Our target was a papain-like cysteine peptidase of the DUF1796 family, from Pseudomonadota, possibly a single domain of the full protein. Its site combined a leucine-rich helix near the amino terminus with a patch of aromatic, polar and charged side chains.

The target sequence: MSEPGATGGLFGALGRLLGRRDAREPGRHNHVSLGCNCQMAHVLKTLDLRQWSGPLDWIFSMPGMARDCLADDFAALVDRGQLESIPEAERRGPGIWRGRHRLYRERHGLECVFNHHDPATSEADYAFLTEGVRRLRRALDTPGTDNRLWMMTHLHTPRDVVEAIDDLLGQRASRNHLTFVQLETGHPRMAVVEAVALRPTLRWLTVHTPSEPVGLRLADPADDAALVAIIRAEAARRPALFA

The starting design, a helical minibinder of 74 residues: MKSLMERIKEIYEKIKEGKLSPEEEKKALNEARRLLYNAVEDGDGDIDLKELKELFGEEFLEEFLKEFREVFLR

Backbone model:
């Protein structure tokens, strides 16, 4: 639709989000979010780096959960017996806080995993989750595939947890590089205060932010634009692993 | 594999048959909205807004667009 008006403006915005996808399957070179909230996947999508949804793209998680998912090849994540609809009275608002995962609630304290999905009661949402798992498994299990995996969180994360994730990625058939971004909120300005290659397969960034994450972005649009620019610059670096 | 709009049309046809209870129809409409929401997250360019309006009406389309704006453009 090219007509002016409110729906015309939304069509343009929707088209920008959708018109950058040519395929929904992993290629030979992938950028993949490993969480820990929707923000990482959204940044990759904004940069036109991500071409398909993985299972951790559009849910709440934390690094320990991502480690556990890799350790059991996502088996618990898609186990219907673990999936529960959050009762309406416990949800934090209309259309959000829809579903939880029993194991990850018990093990990691995650009261909500599926903020915008309810795979316990929606077959469409369950299929979306299982298709994400199928795609990520394919990317990780296909020899000759180069994956740049990204994890970003404002939750303080011990280095050994991230190293355990890197160890698990190193066991897969593909060549995998993990970039971990530790956000530290409440600082006066946007800054990369640490950028180190801990391993040939693992790079750690610490980024100060004034505003907080609010789902897909940082609350202050200027902070968010600066974060996107930081990730763009990091993505432009070519890991020696892939030389 | 069925395309997004093929899956949406299957839901429409089931509603159109007129054999669903009001509760079942509400659930079917909710599933159609879930498919669309997931397609936006997936970056699926096959969403046909004109066809959605023709199949499900203006109110359905407005609810989808409202959710899209609130989640993805806020």

All the structures and binding effects here were computed, and none was measured.

The binder's second helix ran along the mixed patch, meeting target Trp58, His116, His117, Asp125 and Phe128. Its third and fourth helices covered target Leu10, Phe11, Leu14 and Leu17. Each variant was built on, and compared with, the best design so far, which we will call the template.

## Variant 1: Arg34Val/Leu65Ser

Arg34Val/Leu65Ser was predicted to be damaging. Binder Arg34 had formed a salt bridge with target Asp125 and a hydrogen bond to the His116 backbone, while Leu65 had rested against target Leu10. The variant could not be placed reliably, leaving its contacts unknown, but valine could not supply those polar bonds and serine offered little hydrophobic surface.

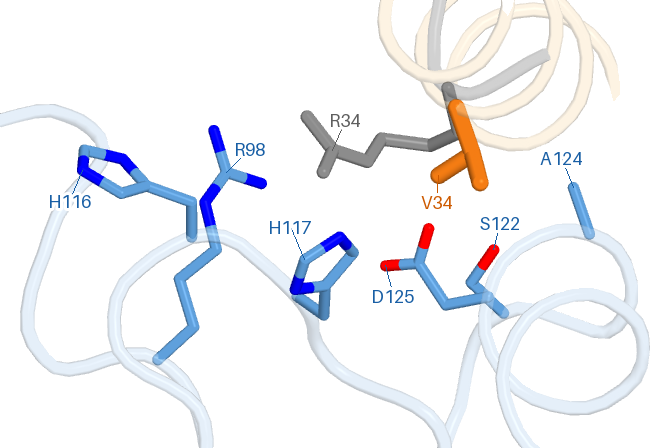
Arg34Val laid onto the template's pose near target His116 and Asp125, with the old side chain gray, the new one orange and target residues blue. Each close-up shows one of several predicted models, with close polar atoms joined by dashes; a bond that most other predictions lack is treated as absent in the text.

## Variant 2: Leu35Ala/Asp44Gly

Leu35Ala/Asp44Gly came out behind in the prediction. Leu35, on the binder's second helix, had touched target Ala124, and loop residue Asp44 had paired with target Arg24. No dependable complex emerged; a smaller contact surface or a floppier loop may have been responsible.

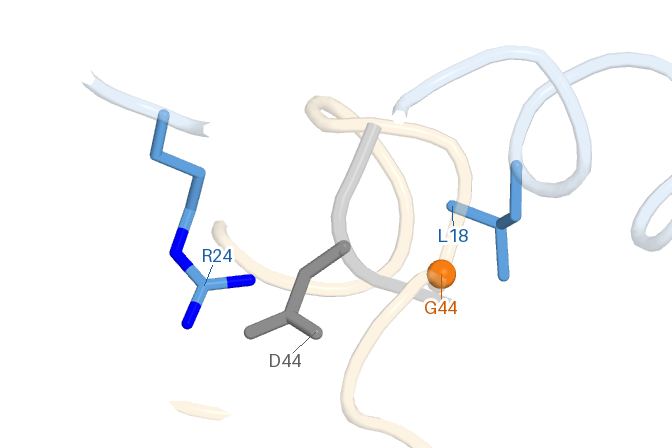
Asp44Gly overlaid on the template's pose, with target Leu18 and Arg24.

## Variant 3: Phe64Arg/Arg69Gly

With Phe64Arg/Arg69Gly, the design was less likely to bind, by the model. These fourth-helix residues had covered target Leu14 and Leu10, respectively. Their new contacts were unresolved, but a charge probably suited the leucine surface poorly, and glycine may have loosened the helix.

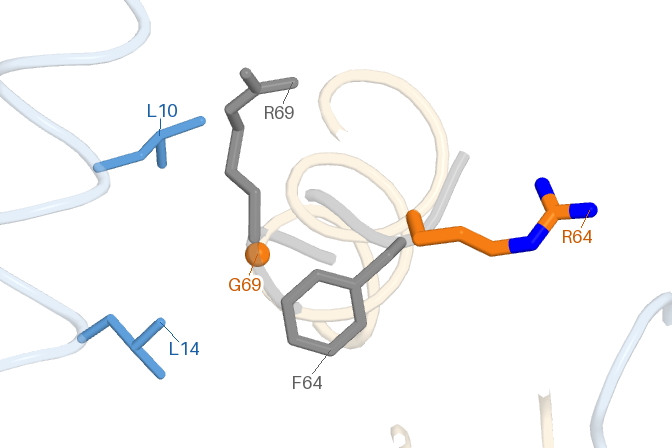
Phe64Arg/Arg69Gly in the template's pose, beside target Leu10 and Leu14.

## Variant 4: Gly43Gln/Asp44Gln

Gly43Gln/Asp44Gln gave a poorer predicted binder. In the binder's loop, Gly43 had only grazed target Leu17, Leu18, Arg21 and Lys45, next to Asp44's salt bridge. The variant found no clear position, perhaps because the turn needed glycine's small size or backbone freedom.

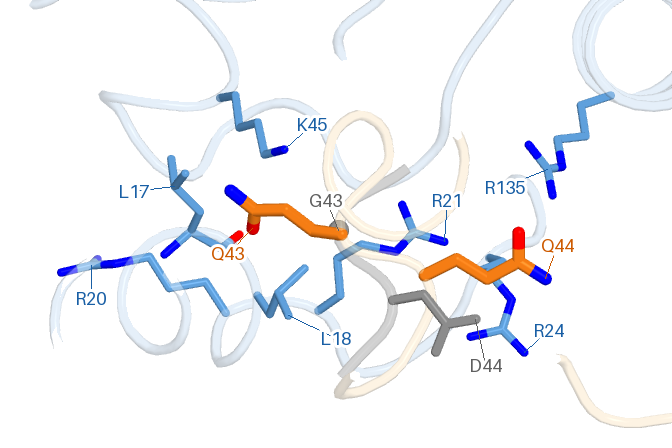
Gly43Gln/Asp44Gln superimposed on the template, near target Leu18, Arg21, Arg24 and Lys45.

## Variant 5: Tyr37His/Asp42Gln

The prediction put Tyr37His/Asp42Gln behind the template. Binder Tyr37 had leaned on target His116, and Asp42 had bonded to target Ser53 and paired with Arg135. The new arrangement was uncertain, though neutral glutamine could not have kept that salt bridge.

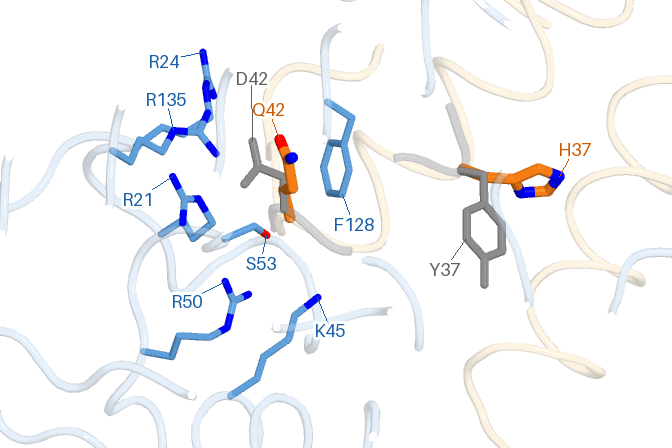
Tyr37His/Asp42Gln laid over the template, with target Ser53, Phe128 and Arg135.

## Variant 6: Lys50Arg/Glu67Ala

The pair Lys50Arg/Glu67Ala was predicted to be damaging. Lys50, in the binder's third helix, had made no lasting target contact, and Glu67, in the fourth, had only brushed target Arg98. Such sparse contacts did not explain why the variant lacked a credible placement.

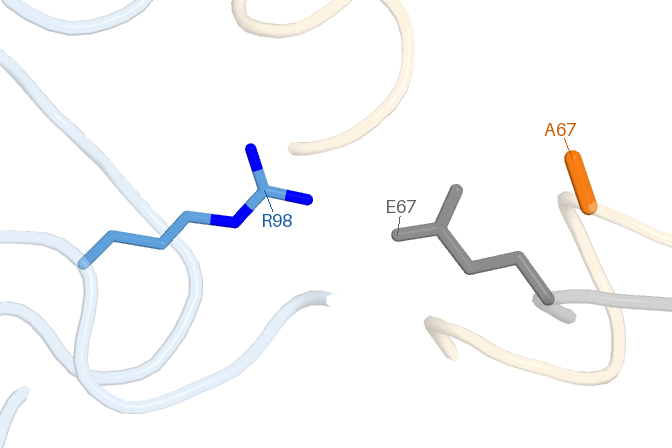
Glu67Ala in the template's pose, beside target Arg98.

## Variant 7: Arg34His/Asn38Phe

Arg34His/Asn38Phe was a poorer predicted binder. Asn38, one helical turn from Arg34, had hydrogen-bonded to target His117 and Asp125 while lying against Phe128. Without a trustworthy complex, we could only infer that the substitutions deprived Asp125 of its polar partners.

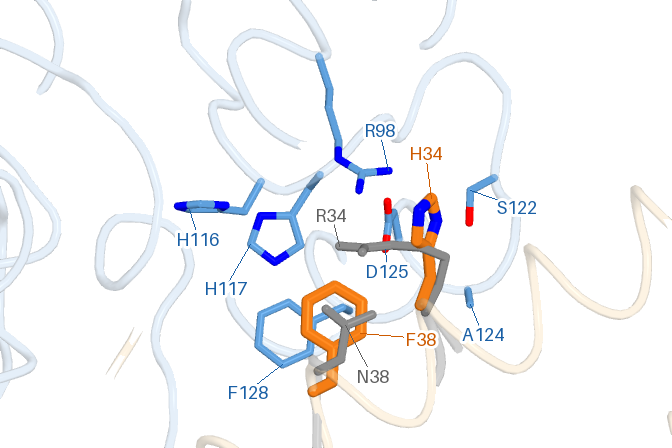
Arg34His/Asn38Phe overlaid on the template, among target His116, His117, Asp125 and Phe128.

## Variant 8: Asn38Glu/Glu41Phe

By the model, Asn38Glu/Glu41Phe was less likely to bind. Glu41, late in the binder's second helix, had met target Trp58 and bonded to His117, with its backbone reaching Lys45 and Arg50. The new contacts were unclear. Glutamate at 38 may have repelled target Asp125, but its effect could not be separated from phenylalanine's.

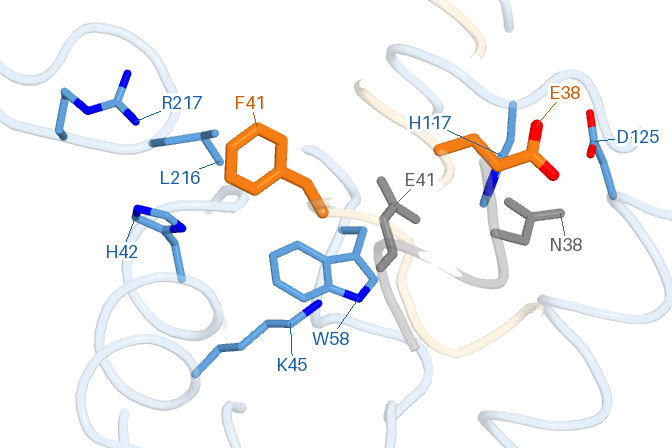
Asn38Glu/Glu41Phe with target Lys45, Trp58, His117 and Asp125.

## Variant 9: Leu49Ile/Glu62Asn

Leu49Ile/Glu62Asn fell behind in the prediction. Binder Leu49 had nestled against target Phe11 and Leu14, whereas fourth-helix Glu62 had no steady partner on the target. Isoleucine's branching may have altered the third helix's fit, although no reliable structure showed this.

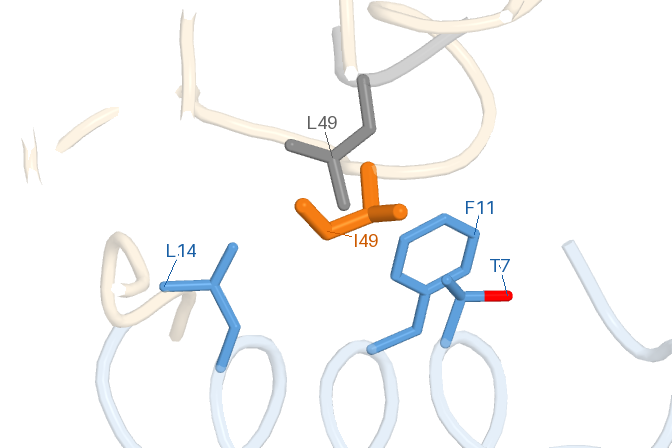
Leu49Ile superimposed on the template, near target Phe11 and Leu14.

## Variant 10: Glu31Val/Phe72Asp

Together, Glu31Val/Phe72Asp were predicted to be damaging. Binder Glu31 had hydrogen-bonded to target Ser122 and the backbone of Glu123 and Ala124, apparently capping the start of a helix. Fourth-helix Phe72 had covered target Leu17. The variant's position was doubtful, but valine could not provide that cap, and aspartate was an unlikely partner for leucine.

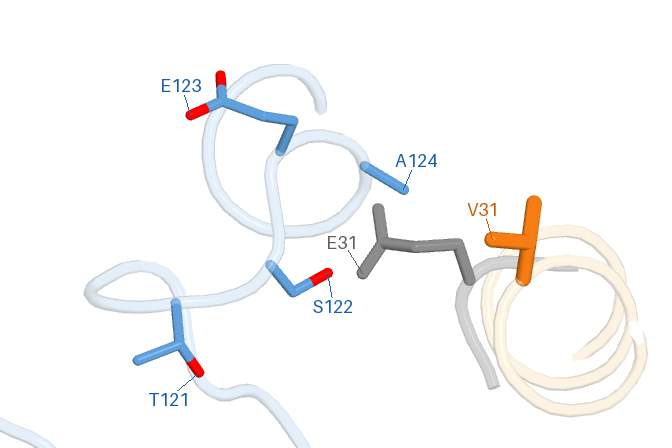
Glu31Val beside target Ser122, Glu123 and Ala124.

## Variant 11: Asn38Trp/Leu49Ile

Asn38Trp/Leu49Ile made a poorer predicted binder. The model settled on no clear complex. Tryptophan may have crowded the space that asparagine had occupied between target His117, Asp125 and Phe128, while the isoleucine facing target Phe11 remained a possible contributor.

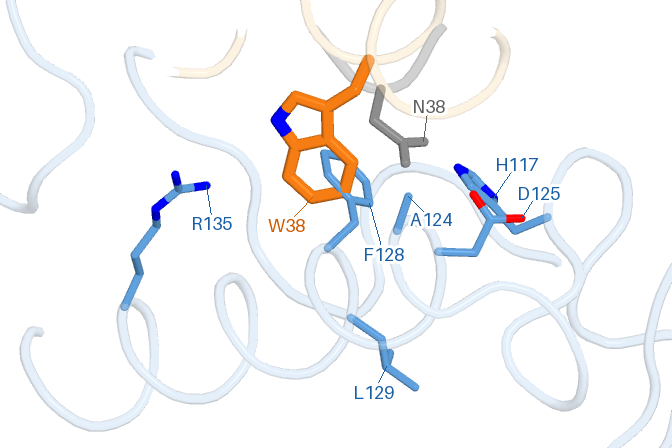
Asn38Trp in the template's pose, among target His117, Asp125 and Phe128.

## Variant 12: Asp44Trp/Arg69Leu

Asp44Trp/Arg69Leu came out behind in the prediction. It replaced the loop's partner for target Arg24 with a bulky ring and shortened the side chain lying over target Leu10. No convincing placement resulted, and the old contacts did not tell us which substitution mattered.

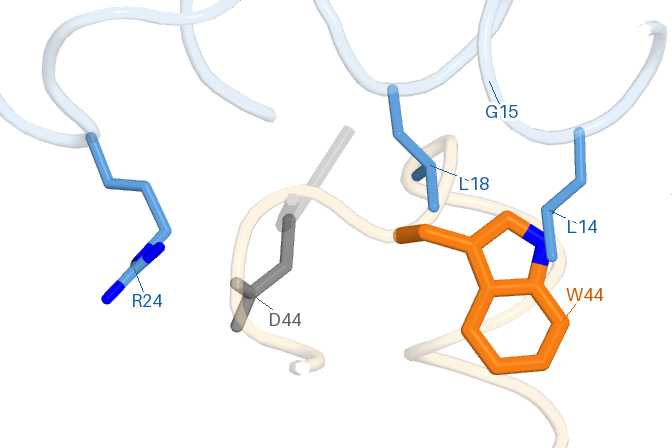
Asp44Trp laid over the template, with target Leu14, Leu18 and Arg24.

## Variant 13: Asn38Met/Glu41Leu

The model rated Asn38Met/Glu41Leu less likely to bind. Both original side chains had hydrogen-bonded to target His117, and Asn38 also to Asp125. The new geometry was undetermined, but leaving Asp125 against a nonpolar group was one plausible cost. The starting design remained the template.

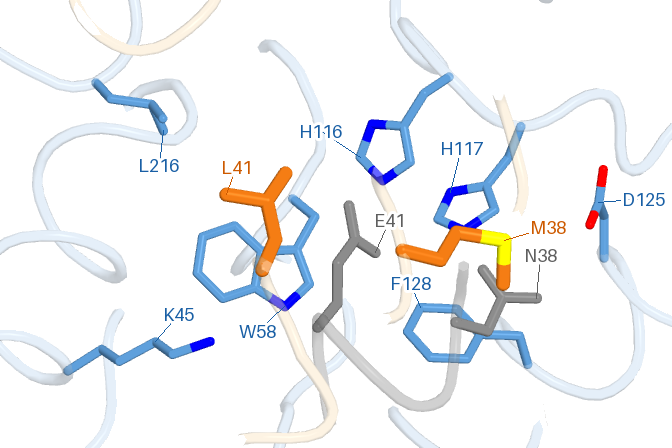
Asn38Met/Glu41Leu among target Trp58, His117, Asp125 and Phe128.

## Variant 14: Leu4Tyr/Leu61Met

Leu4Tyr/Leu61Met came out far ahead in the prediction and became the template. Neither leucine had made steady contact with the target. Now Tyr4, in the first helix, just reached target Phe128, and Met61, in the fourth, skimmed target Phe11.

Elsewhere, binder Met1 met target Glu131, Val40 met target Leu17, and Glu41 gained a hydrogen bond to target His116. Asn38 lost its bond to target His117, and Asp44 its salt bridge to target Arg24. The light direct contacts hardly explained so large a gain; either substitution may have changed how the binder's helices settled.

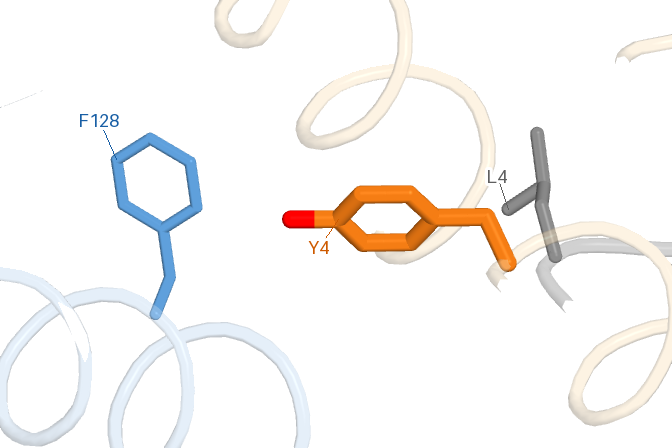
Leu4Tyr beside target Phe128.

## Variant 15: Glu31Pro/Glu67Ile

Glu31Pro/Glu67Ile was predicted to be severely damaging. In the new template, Glu31 still bonded to target residues 122 to 124, and Glu67 formed a salt bridge with target Arg98. The variant could not be positioned with confidence. Neither replacement could make those bonds, and proline may also have distorted the second helix.

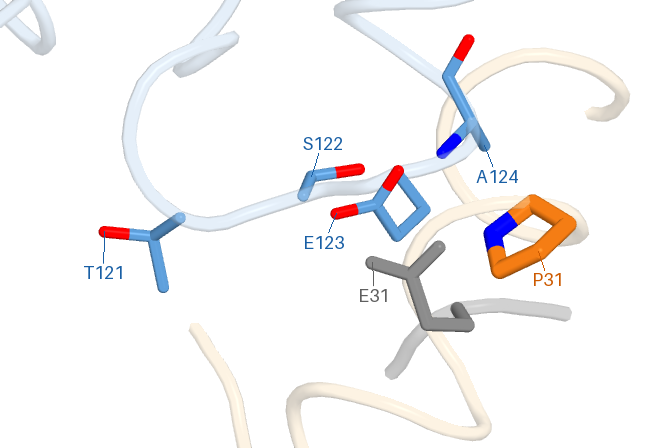
Glu31Pro overlaid on the template, near target Ser122, Glu123 and Ala124.

## Variant 16: Glu31Phe/Tyr37Gln

Glu31Phe/Tyr37Gln was a far poorer predicted binder, so the template stayed. Its contacts were unresolved, but it gave up both the carboxylate capping the target helix and the aromatic ring against target His116. Either loss could have contributed.

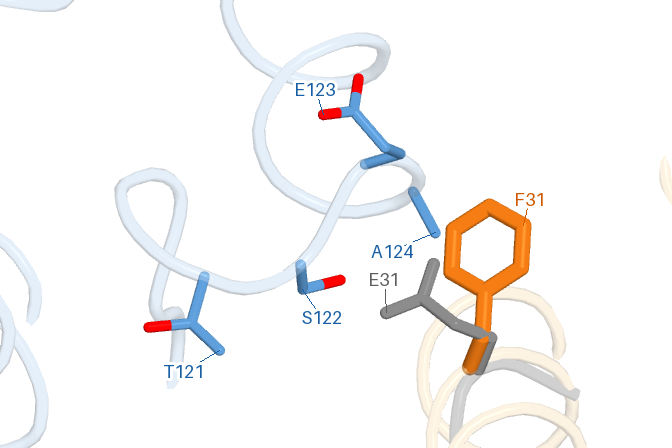
Glu31Phe in the template's pose, with target Ser122, Glu123 and Ala124.

## Variant 17: Glu41Met/Leu73Val

Glu41Met/Leu73Val was predicted to be advantageous, and both substitutions were kept. Glu41 had hydrogen-bonded to target His116 and His117; methionine instead lay among those rings, Trp58 and Phe128. In the fourth helix, Val73 retained only a trace of leucine's contact with target Leu10.

Binder Asn38 regained its bond to target His117 and added one to the Ala124 backbone, while the binder's backbone lost bonds to target Lys45 and Arg217. A flexible, uncharged side chain plausibly suited this aromatic pocket, though methionine was not tested alone. Phenylalanine and leucine at 41 had each come with the loss of Asn38, which may explain the contrast.

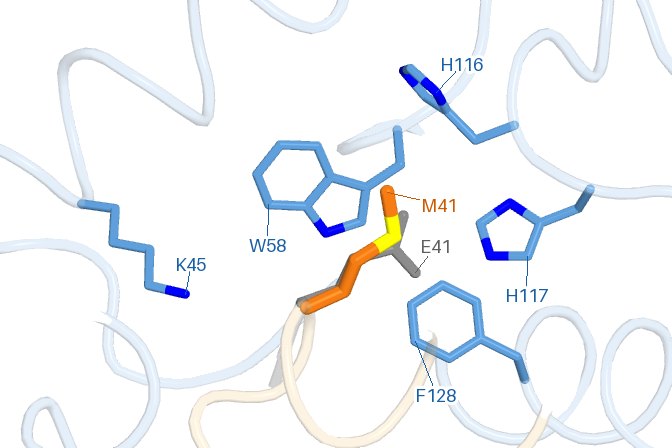
Glu41Met among target Trp58, His116, His117 and Phe128.

## The final design and its interface

The best design carried Leu4Tyr/Glu41Met/Leu61Met/Leu73Val and was a far better predicted binder than the start.

Its sequence: MKSYMERIKEIYEKIKEGKLSPEEEKKALNEARRLLYNAVMDGDGDIDLKELKELFGEEFMEEFLKEFREVFVR

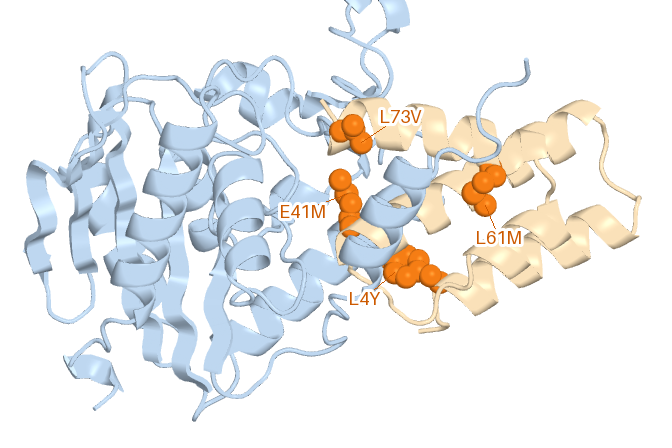
The whole final complex, with the target pale blue, the binder pale orange and side chains differing from the start as orange spheres.

So what did this target want from a binder? Because substitutions came in pairs, each positional preference was an inference. Along the second helix, the predictions favored matched polar groups: Glu31 at the start of a target helix, Arg34 and compact Asn38 beside target Asp125, and Asp42 opposite target Arg135. Between them, they favored aromatic Tyr37 against target His116 and flexible, nonpolar Met41 in the aromatic pocket.

Against the target's leucine-rich helix, they favored a hydrophobic face including Val40, Leu49, Phe64, Leu65, Phe68 and Phe72, with Tyr4 and Met61 together at the margins of the interface. The changes to avoid, by these predictions, were charged or small polar residues on that face, nonpolar replacements at 31, larger or acidic ones at 38, and disturbance of the loop at 43 and 44.